Client: How does an antibody grip a surface crowded with positive charges, yet also offering an exposed phenylalanine and bare backbone? My target is a DUF448 domain-containing protein from the Terrabacteria group.

Target sequence: MDEQKIIRKCTACSKELSRDKLIKITVNNQKEVEIMPDSKFFGRSAYICKDIDCIEKAFKKGRIFKILKIKQDETLKEKIRAVLEN

Starting antibody Fv: VH: EVQLVESGGGVVQPGRSLRLSCAASGFTFDDYHMHWVRQAPGKGPEWVAVINEDGDGTHSADSVKGRFTISRDNSFNTLYLQMNSLGPEDTAVYYCARMDFGDDSDSPTFYLDFWGQGTLVTVSS VL: QSVLTQPPSVSGAPGQRVTISCTGSSSNMGELNYVHWYQQLPGRAPKLLIFDNNKRPSGVPDRFSGSKSGTSASLAITGLQTEDEAYYYCQSTEKNSPAAVFGGGTKVTVL

Folding the sequences together gives this model.
Amino acid sequence: MDEQKIIRKCTACSKELSRDKLIKITVNNQKEVEIMPDSKFFGRSAYICKDIDCIEKAFKKGRIFKILKIKQDETLKEKIRAVLEN
Amino acid sequence: EVQLVESGGGVVQPGRSLRLSCAASGFTFDDYHMHWVRQAPGKGPEWVAVINEDGDGTHSADSVKGRFTISRDNSFNTLYLQMNSLGPEDTAVYYCARMDFGDDSDSPTFYLDFWGQGTLVTVSS
Amino acid sequence: QSVLTQPPSVSGAPGQRVTISCTGSSSNMGELNYVHWYQQLPGRAPKLLIFDNNKRPSGVPDRFSGSKSGTSASLAITGLQTEDEAYYYCQSTEKNSPAAVFGGGTKVTVL
Repeated sequence: MDEQKIIRKCTACSKELSRDKLIKITVNNQKEVEIMPDSKFFGRSAYICKDIDCIEKAFKKGRIFKILKIKQDETLKEKIRAVLEN
Repeated sequence: EVQLVESGGGVVQPGRSLRLSCAASGFTFDDYHMHWVRQAPGKGPEWVAVINEDGDGTHSADSVKGRFTISRDNSFNTLYLQMNSLGPEDTAVYYCARMDFGDDSDSPTFYLDFWGQGTLVTVSS
Repeated sequence: QSVLTQPPSVSGAPGQRVTISCTGSSSNMGELNYVHWYQQLPGRAPKLLIFDNNKRPSGVPDRFSGSKSGTSASLAITGLQTEDEAYYYCQSTEKNSPAAVFGGGTKVTVL
């Protein structure tokens, strides 16, 4: 019955929030990236507030790519932004 | 300093259950994937299971699948291994290990950068 | 047996160079499957020695080095010392899996 509240820090603003208020991005051991991944998608993760300003800040000067240790990917920002369309 | 301390090992009869614990300190536990690895006497290590940092994603070796369950409690910085239907082939030292990822952006592989001292599980009739 | 193949033992005199091989397959030692090495002293837990094929953690002397070519990797110990007597294990990951795979280990004996 008890669900452990999971608190994560936003990469952009450093606010600590419940995970359900954040966008999770994970990179696996084949350099595949998933946004809001299935629980069985293992890898290095970063978290961003569900907020356009935080998304823009996370991509400034390649910050998100450094944190995830991946190469630049011009499509990633739009994929993450798409999470906000609901 | 990073510390991982396993406990809960002992001697049990075949078919019984045992629960291992691993107390973590010296790092932000809930930022890391955690593993159990076992080593039978005179043998090399054998990977057992992994759990993601959130505790909702797990994967286990085929040799223990359906019998062993990895779990974690991030509020108490503790990793667990529930071992059911134990047999003699499960006799080993069980290590808790912390996962880290490689630095190379071209090859994001992982390694186990810290291991506990281990806890011995002996399954004997 | 072990997924990765290592020789069961190697030996050398103090000051000599020894090498330990580790051989896998394209699924666990291909281009994206870096190899890591662990040292296990008698009665102790394994300790990370080399990661990402050839990188040393802080505190590991530069007489330990690693390399990888194709599906085979090598750990070299130069200037062999008596405290290097231990078991050495290689480790990789399976493609598309969070599972670690290990070698069976190599005993290094200092003569």

Consultant: The structures and outcomes here are all computed, not measured. Numbering runs sequentially along each chain, and residues marked heavy-chain or light-chain are the antibody's.

At the start, heavy-chain Asp30, Glu53, Asp54 and Asp56 form salt bridges with a cluster of target Arg8, Arg19 and Lys24. Heavy-chain His33, Val50, Asn52 and His59 join light-chain Pro98 around target Phe42. Both CDR3 loops approach the target's stretch from Asn29 to Lys31.

Client: What about isoleucine in place of heavy-chain Asn52, arginine in place of light-chain Lys95 and serine in place of light-chain Asn96?

Consultant: That variant is predicted to be very harmful. Heavy-chain Asn52 hydrogen-bonds to the backbone of target Ser39, which an isoleucine side chain cannot do. This may matter, but no reliable complex emerges to show it.

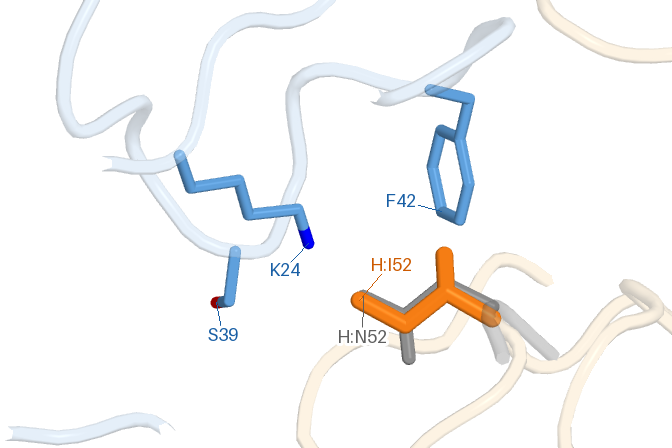
Isoleucine in place of heavy-chain Asn52, overlaid on the incumbent's pose, with the old side chain gray, the new one orange and target Lys24, Ser39 and Phe42 blue. Here and below, any dashes link polar atoms that lie close in one sampled model; a bond that most other predictions lack is treated as absent in the text.

Client: And leucine in place of heavy-chain Asp103, phenylalanine in place of heavy-chain Ser107 and glycine in place of light-chain Asn96?

Consultant: Together they are predicted to be very helpful, and this variant becomes the incumbent, the design to build on. The phenylalanine lies against target Asn29 and Lys31, where serine only grazes the lysine, and the glycine makes a backbone hydrogen bond to that asparagine. Heavy-chain Pro108 gains packing with target Val27 and Asn28, and heavy-chain Asp31 pairs with target Arg8. The closer fit plausibly outweighs losing the aspartate's salt bridge to target Lys69.

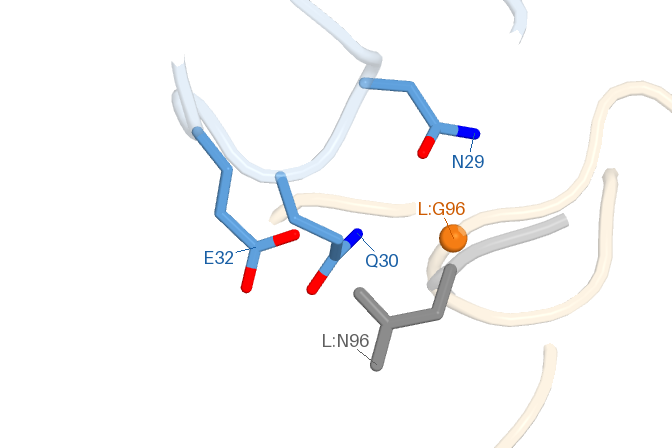
Glycine in place of light-chain Asn96, beside target Asn29, Gln30 and Glu32.

Client: What of tyrosine in place of heavy-chain Gly55, glutamate in place of heavy-chain Phe101 and leucine in place of light-chain Lys95?

Consultant: This is predicted to be harmful, so the incumbent stays. The tyrosine reaches target Gln4, the leucine keeps contact with target Gln30, and the glutamate pairs with target Arg44. However, the old ring's packing on target Gly43 goes, as does heavy-chain Asp31's bridge to target Arg8. The new contacts apparently fail to repay the losses.

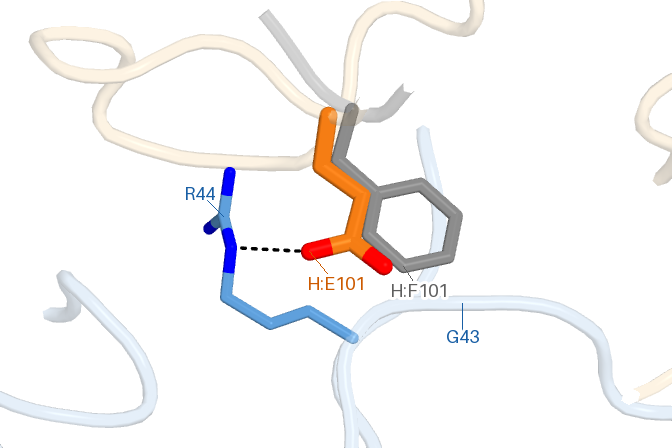
Glutamate in place of heavy-chain Phe101, with target Gly43 and Arg44.

Client: Suppose we have lysine in place of heavy-chain Asn52, glutamate in place of heavy-chain Asp54 and isoleucine in place of light-chain Leu32?

Consultant: The predicted harm is large. The lysine finds target backbone to bond with but sits near target Lys24, probably repelling it. The glutamate keeps the aspartate's salt bridges but not its hydrogen bond to target Tyr47, and the isoleucine loses touch with target Lys31.

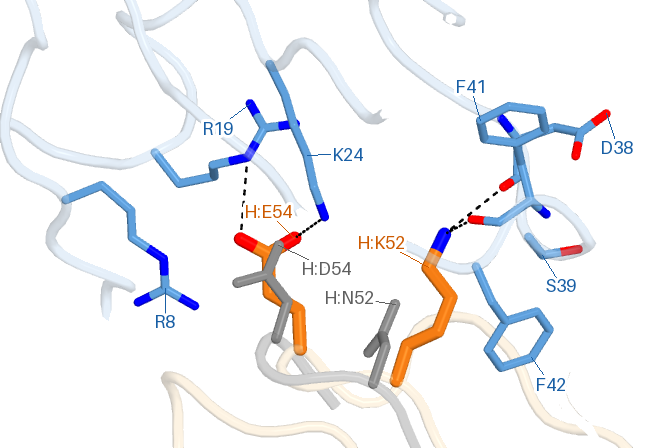
Glutamate in place of heavy-chain Asp54 and lysine in place of heavy-chain Asn52, among target Arg8, Arg19, Lys24 and Phe42.

Client: In the heavy chain, what about tyrosine in place of Asn52, leucine in place of Asp104 and tryptophan in place of Phe107?

Consultant: These are predicted to be very harmful. No dependable arrangement appears, so crowding by the larger rings, near target Phe42 or Lys31, is only a guess.

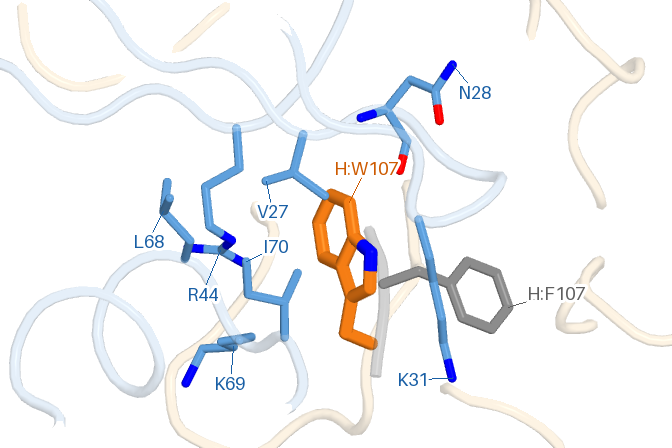
Tryptophan in place of heavy-chain Phe107, with target Val27, Asn28, Lys31 and Arg44.

Client: How about alanine in place of heavy-chain His33, leucine in place of heavy-chain Gly102 and valine in place of light-chain Ser97?

Consultant: Strongly harmful, by prediction. The variant's contacts are uncertain, but alanine removes a ring that rests on target Phe42, and replacing glycine may restrict the heavy-chain CDR3 backbone.

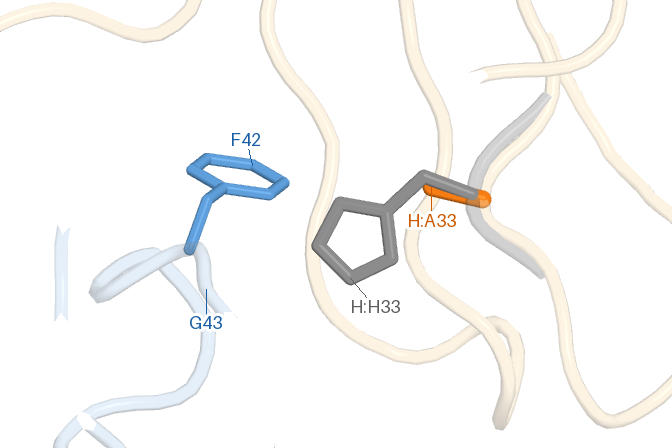
Alanine in place of heavy-chain His33, overlaid on the incumbent's pose near target Phe42 and Gly43.

Client: And glutamate in place of heavy-chain Asp54, serine in place of heavy-chain Phe107 and isoleucine in place of light-chain Leu32?

Consultant: That combination is predicted to be very harmful. Serine gives up the ring's packing on target Asn29 and Lys31, and heavy-chain Pro108 leaves target Val27 and Asn28, suggesting that the ring helps seat its neighbour. Here the glutamate also loses the salt bridge to target Arg8.

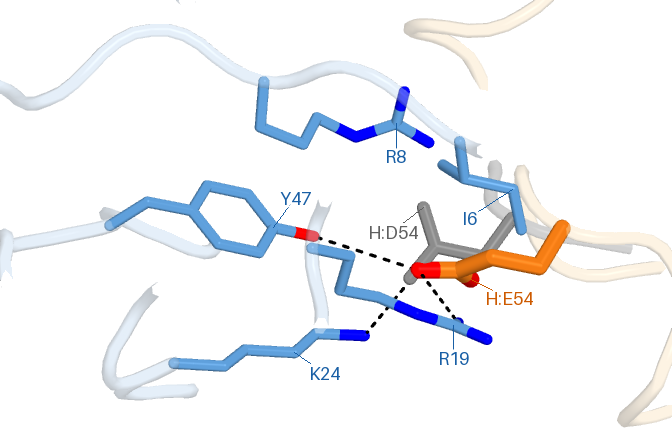
Glutamate in place of heavy-chain Asp54, with target Ile6, Arg8, Arg19, Lys24 and Tyr47.

Client: What happens with aspartate in place of heavy-chain Glu53, arginine in place of heavy-chain Asp106 and methionine in place of light-chain Glu94?

Consultant: They are predicted to be severely harmful, and no trustworthy structure results. In the incumbent, heavy-chain Glu53 reaches target Lys24, Ser45 and Tyr47, and aspartate may fall short. The arginine also puts positive charge near target lysines.

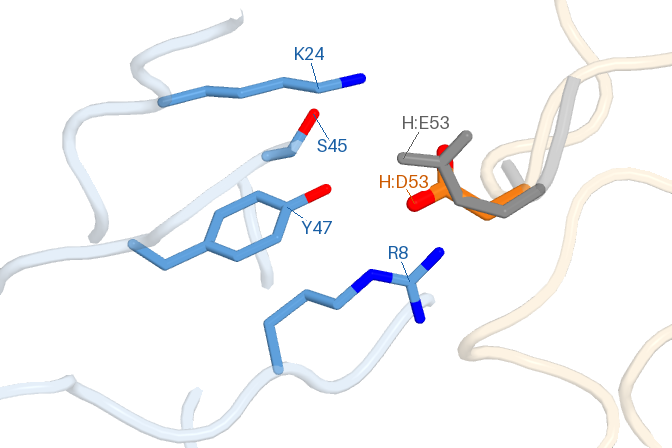
Aspartate in place of heavy-chain Glu53, with target Arg8, Lys24, Ser45 and Tyr47.

Client: What about leucine in place of heavy-chain Val50, glutamine in place of heavy-chain Glu53 and lysine in place of light-chain Ser97?

Consultant: Again the variant is predicted to be very harmful. Glutamine keeps glutamate's length but lacks the charge to pair with target Lys24, while leucine could crowd target Phe42. Without a settled pose, both remain inferences.

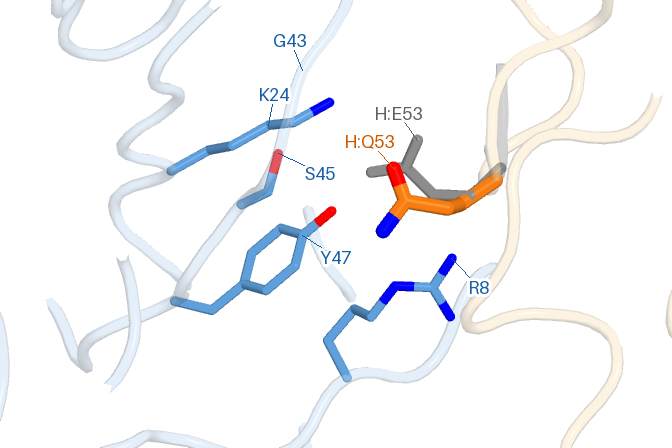
Glutamine in place of heavy-chain Glu53, near target Arg8, Lys24, Ser45 and Tyr47.

Client: And in the heavy chain, serine in place of Asp31, aspartate in place of Gly57 and leucine in place of Ser105?

Consultant: The expected effect is very harmful, with the complex left unresolved. Serine cannot keep the salt bridge to target Arg8, and the glycine's spot beside target Ser39 and Phe42 may not accommodate aspartate.

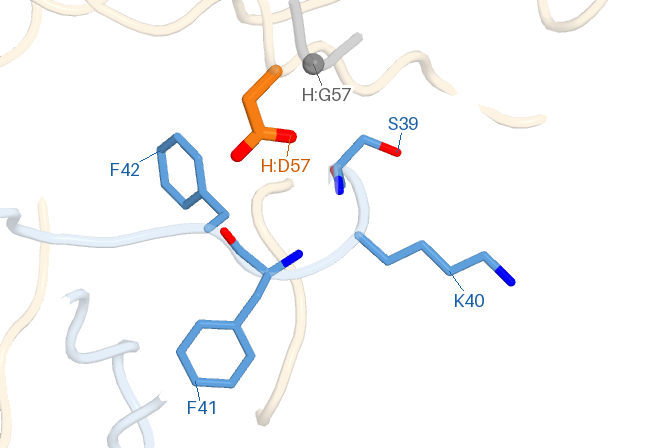
Aspartate in place of heavy-chain Gly57, beside target Ser39 through Phe42.

Client: What of glycine in place of Asp30, asparagine in place of Thr58 and leucine in place of Pro108, all heavy-chain?

Consultant: Those replacements are predicted to be highly harmful. They remove an acid paired with target Arg8 and a rigid ring seated on target Val27, Asn28 and Arg44. Either loss could matter, but the variant's placement is too uncertain to tell.

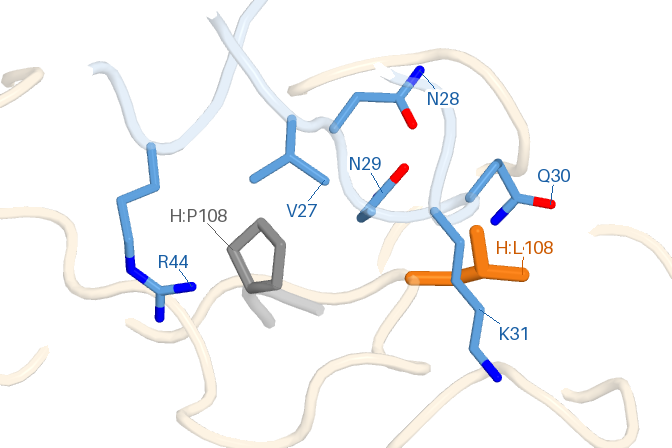
Leucine in place of heavy-chain Pro108, overlaid on the incumbent's pose near target Val27, Asn28 and Arg44.

Client: How about glutamate in place of heavy-chain Asp31, glycine in place of heavy-chain Phe107 and aspartate in place of light-chain Leu32?

Consultant: This set is predicted to be very harmful. Despite its matching charge, the glutamate fails to hold target Arg8. The glycine and aspartate surrender packing along target Asn29, Gln30 and Lys31, a polar stretch that seems to benefit from nonpolar cover.

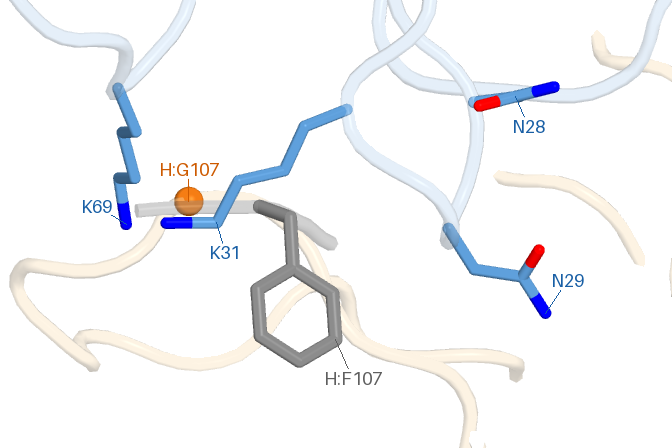
Glycine in place of heavy-chain Phe107, with target Asn28, Asn29, Lys31 and Lys69.

Client: And tyrosine in place of heavy-chain Phe101, glycine in place of light-chain Leu32 and valine in place of light-chain Ser97?

Consultant: Great harm is predicted, with no convincing docked arrangement. Glycine removes the side chain covering target Gln30 and Lys31, a possible cause, though the replacements cannot be judged separately here.

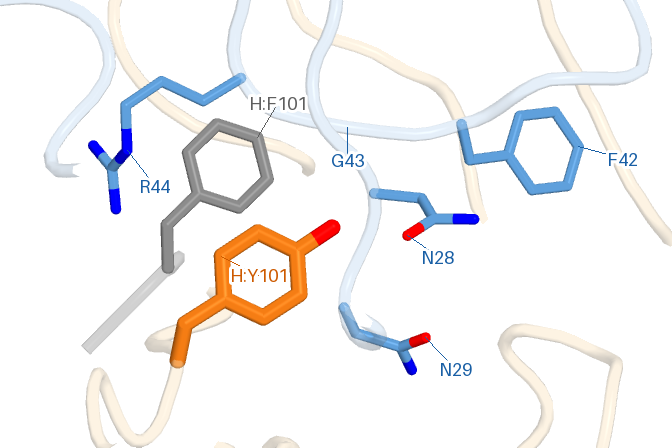
Tyrosine in place of heavy-chain Phe101, with target Asn29, Phe42, Gly43 and Arg44.

Client: What about the heavy chain with tryptophan in place of His59, tyrosine in place of Phe101 and valine in place of Tyr111?

Consultant: This is predicted to be helpful, and all three pass into the new incumbent. Tryptophan keeps histidine's contact with target Phe42, while also lying against target Lys40 and hydrogen-bonding to its backbone, as suits a broad ring with an NH donor. The new tyrosine retains packing on target Gly43 and a backbone bond to target Arg44, and the valine makes no lasting contact. Credit cannot be divided, but this tyrosine is evidently tolerable in some company.

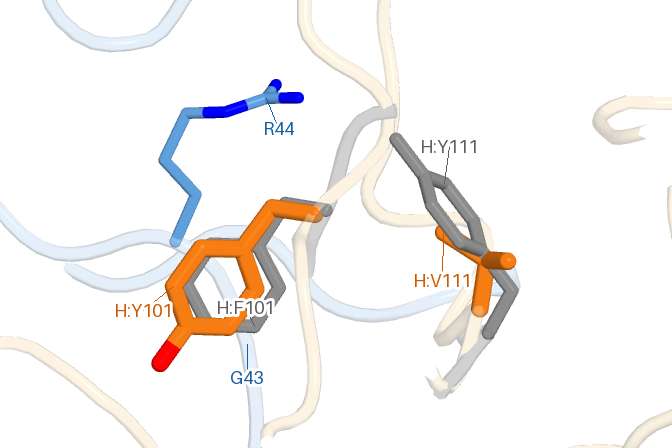
Tyrosine in place of heavy-chain Phe101 and valine in place of heavy-chain Tyr111, with target Gly43 and Arg44.

Client: And isoleucine in place of Thr58, isoleucine in place of Met99 and serine in place of Asp104, all heavy-chain?

Consultant: They are predicted to be harmless but no improvement, so the incumbent stands. Neither isoleucine engages the target much. The serine gains backbone hydrogen bonds to target Arg44 and Lys69, perhaps offset by losses such as heavy-chain Asp30's salt bridge to target Arg8.

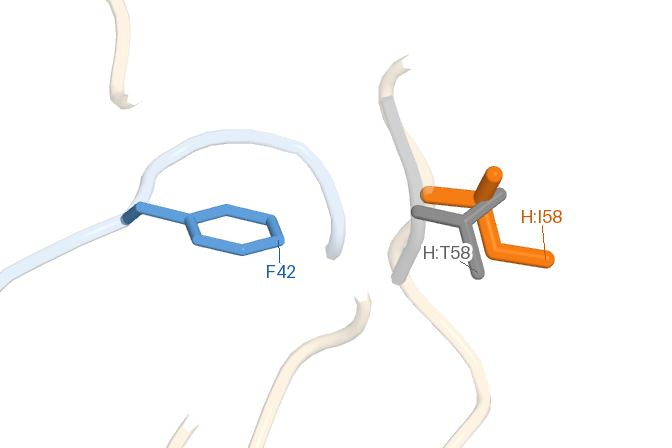
Isoleucine in place of heavy-chain Thr58, beside target Phe42.

Client: What of aspartate in place of Gly57, glutamate in place of Leu103 and tryptophan in place of Phe107, again heavy-chain?

Consultant: That variant is predicted to be very harmful, and it offers no reliable contacts to explain why. The aspartate and tryptophan each recur from earlier harmful variants, which makes them suspects without isolating either.

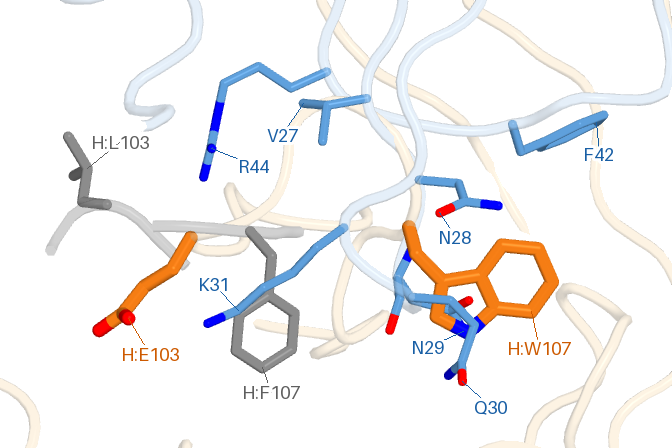
Tryptophan in place of heavy-chain Phe107 and glutamate in place of heavy-chain Leu103, overlaid on the incumbent's pose near target Asn29, Lys31 and Arg44.

Client: And in the heavy chain, tryptophan in place of Leu103, serine in place of Asp106 and threonine in place of Pro108?

Consultant: The predicted result is strongly harmful. The tryptophan loses leucine's backbone bond to target Lys69, the serine forfeits the salt bridge to target Lys31, and the threonine only brushes target Val27 through Asn29, where proline sits snugly. The loop appears to loosen.

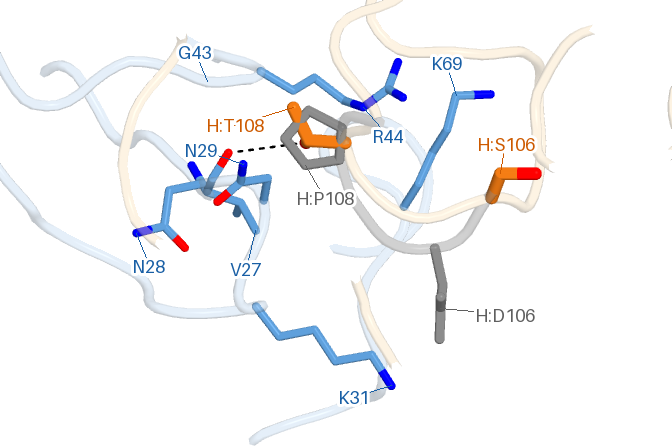
Threonine in place of heavy-chain Pro108 and serine in place of heavy-chain Asp106, with target Val27, Asn29, Lys31 and Lys69.

Client: Which design comes out best overall?

Consultant: The incumbent, predicted to bind far better than the start. Its heavy chain has tryptophan in place of His59, tyrosine in place of Phe101, leucine in place of Asp103, phenylalanine in place of Ser107 and valine in place of Tyr111. Its light chain has glycine in place of Asn96.

Final sequence: VH: EVQLVESGGGVVQPGRSLRLSCAASGFTFDDYHMHWVRQAPGKGPEWVAVINEDGDGTWSADSVKGRFTISRDNSFNTLYLQMNSLGPEDTAVYYCARMDYGLDSDFPTFVLDFWGQGTLVTVSS VL: QSVLTQPPSVSGAPGQRVTISCTGSSSNMGELNYVHWYQQLPGRAPKLLIFDNNKRPSGVPDRFSGSKSGTSASLAITGLQTEDEAYYYCQSTEKGSPAAVFGGGTKVTVL

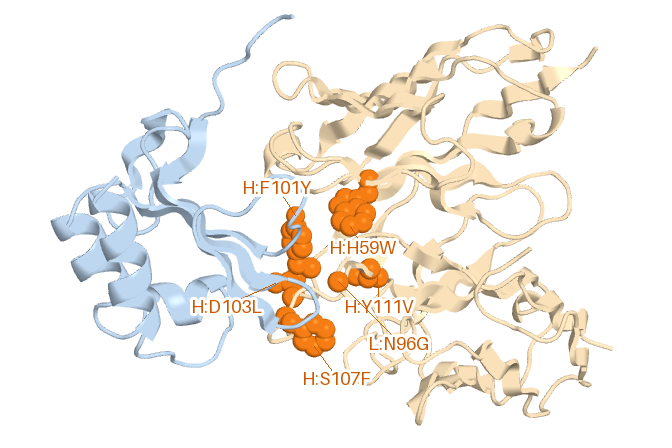
The whole final complex, with the target pale blue, the antibody pale orange and side chains that differ from the start as orange spheres.

Client: So what does this target want from a binder?

Consultant: Since the replacements come in groups, each preference is an inference. The predictions favor acids facing target Arg8, Arg19 and Lys24, at the lengths of heavy-chain Asp30, Asp31, Glu53, Asp54 and Asp56. Around target Phe42, they favor the rings of heavy-chain His33 and Trp59 alongside compact heavy-chain Val50, Asn52 and Gly57, with an aromatic residue at heavy-chain position 101 over target Gly43.

Along target Val27 through Lys31, they favor nonpolar cover from heavy-chain Phe107, heavy-chain Pro108 and light-chain Leu32, plus backbone hydrogen bonds from light-chain Gly96 and Ser97. They argue against bulk or positive charge at heavy-chain position 52, resizing heavy-chain Phe107, replacing heavy-chain Pro108, and trading packing for another acid simply because the target is basic.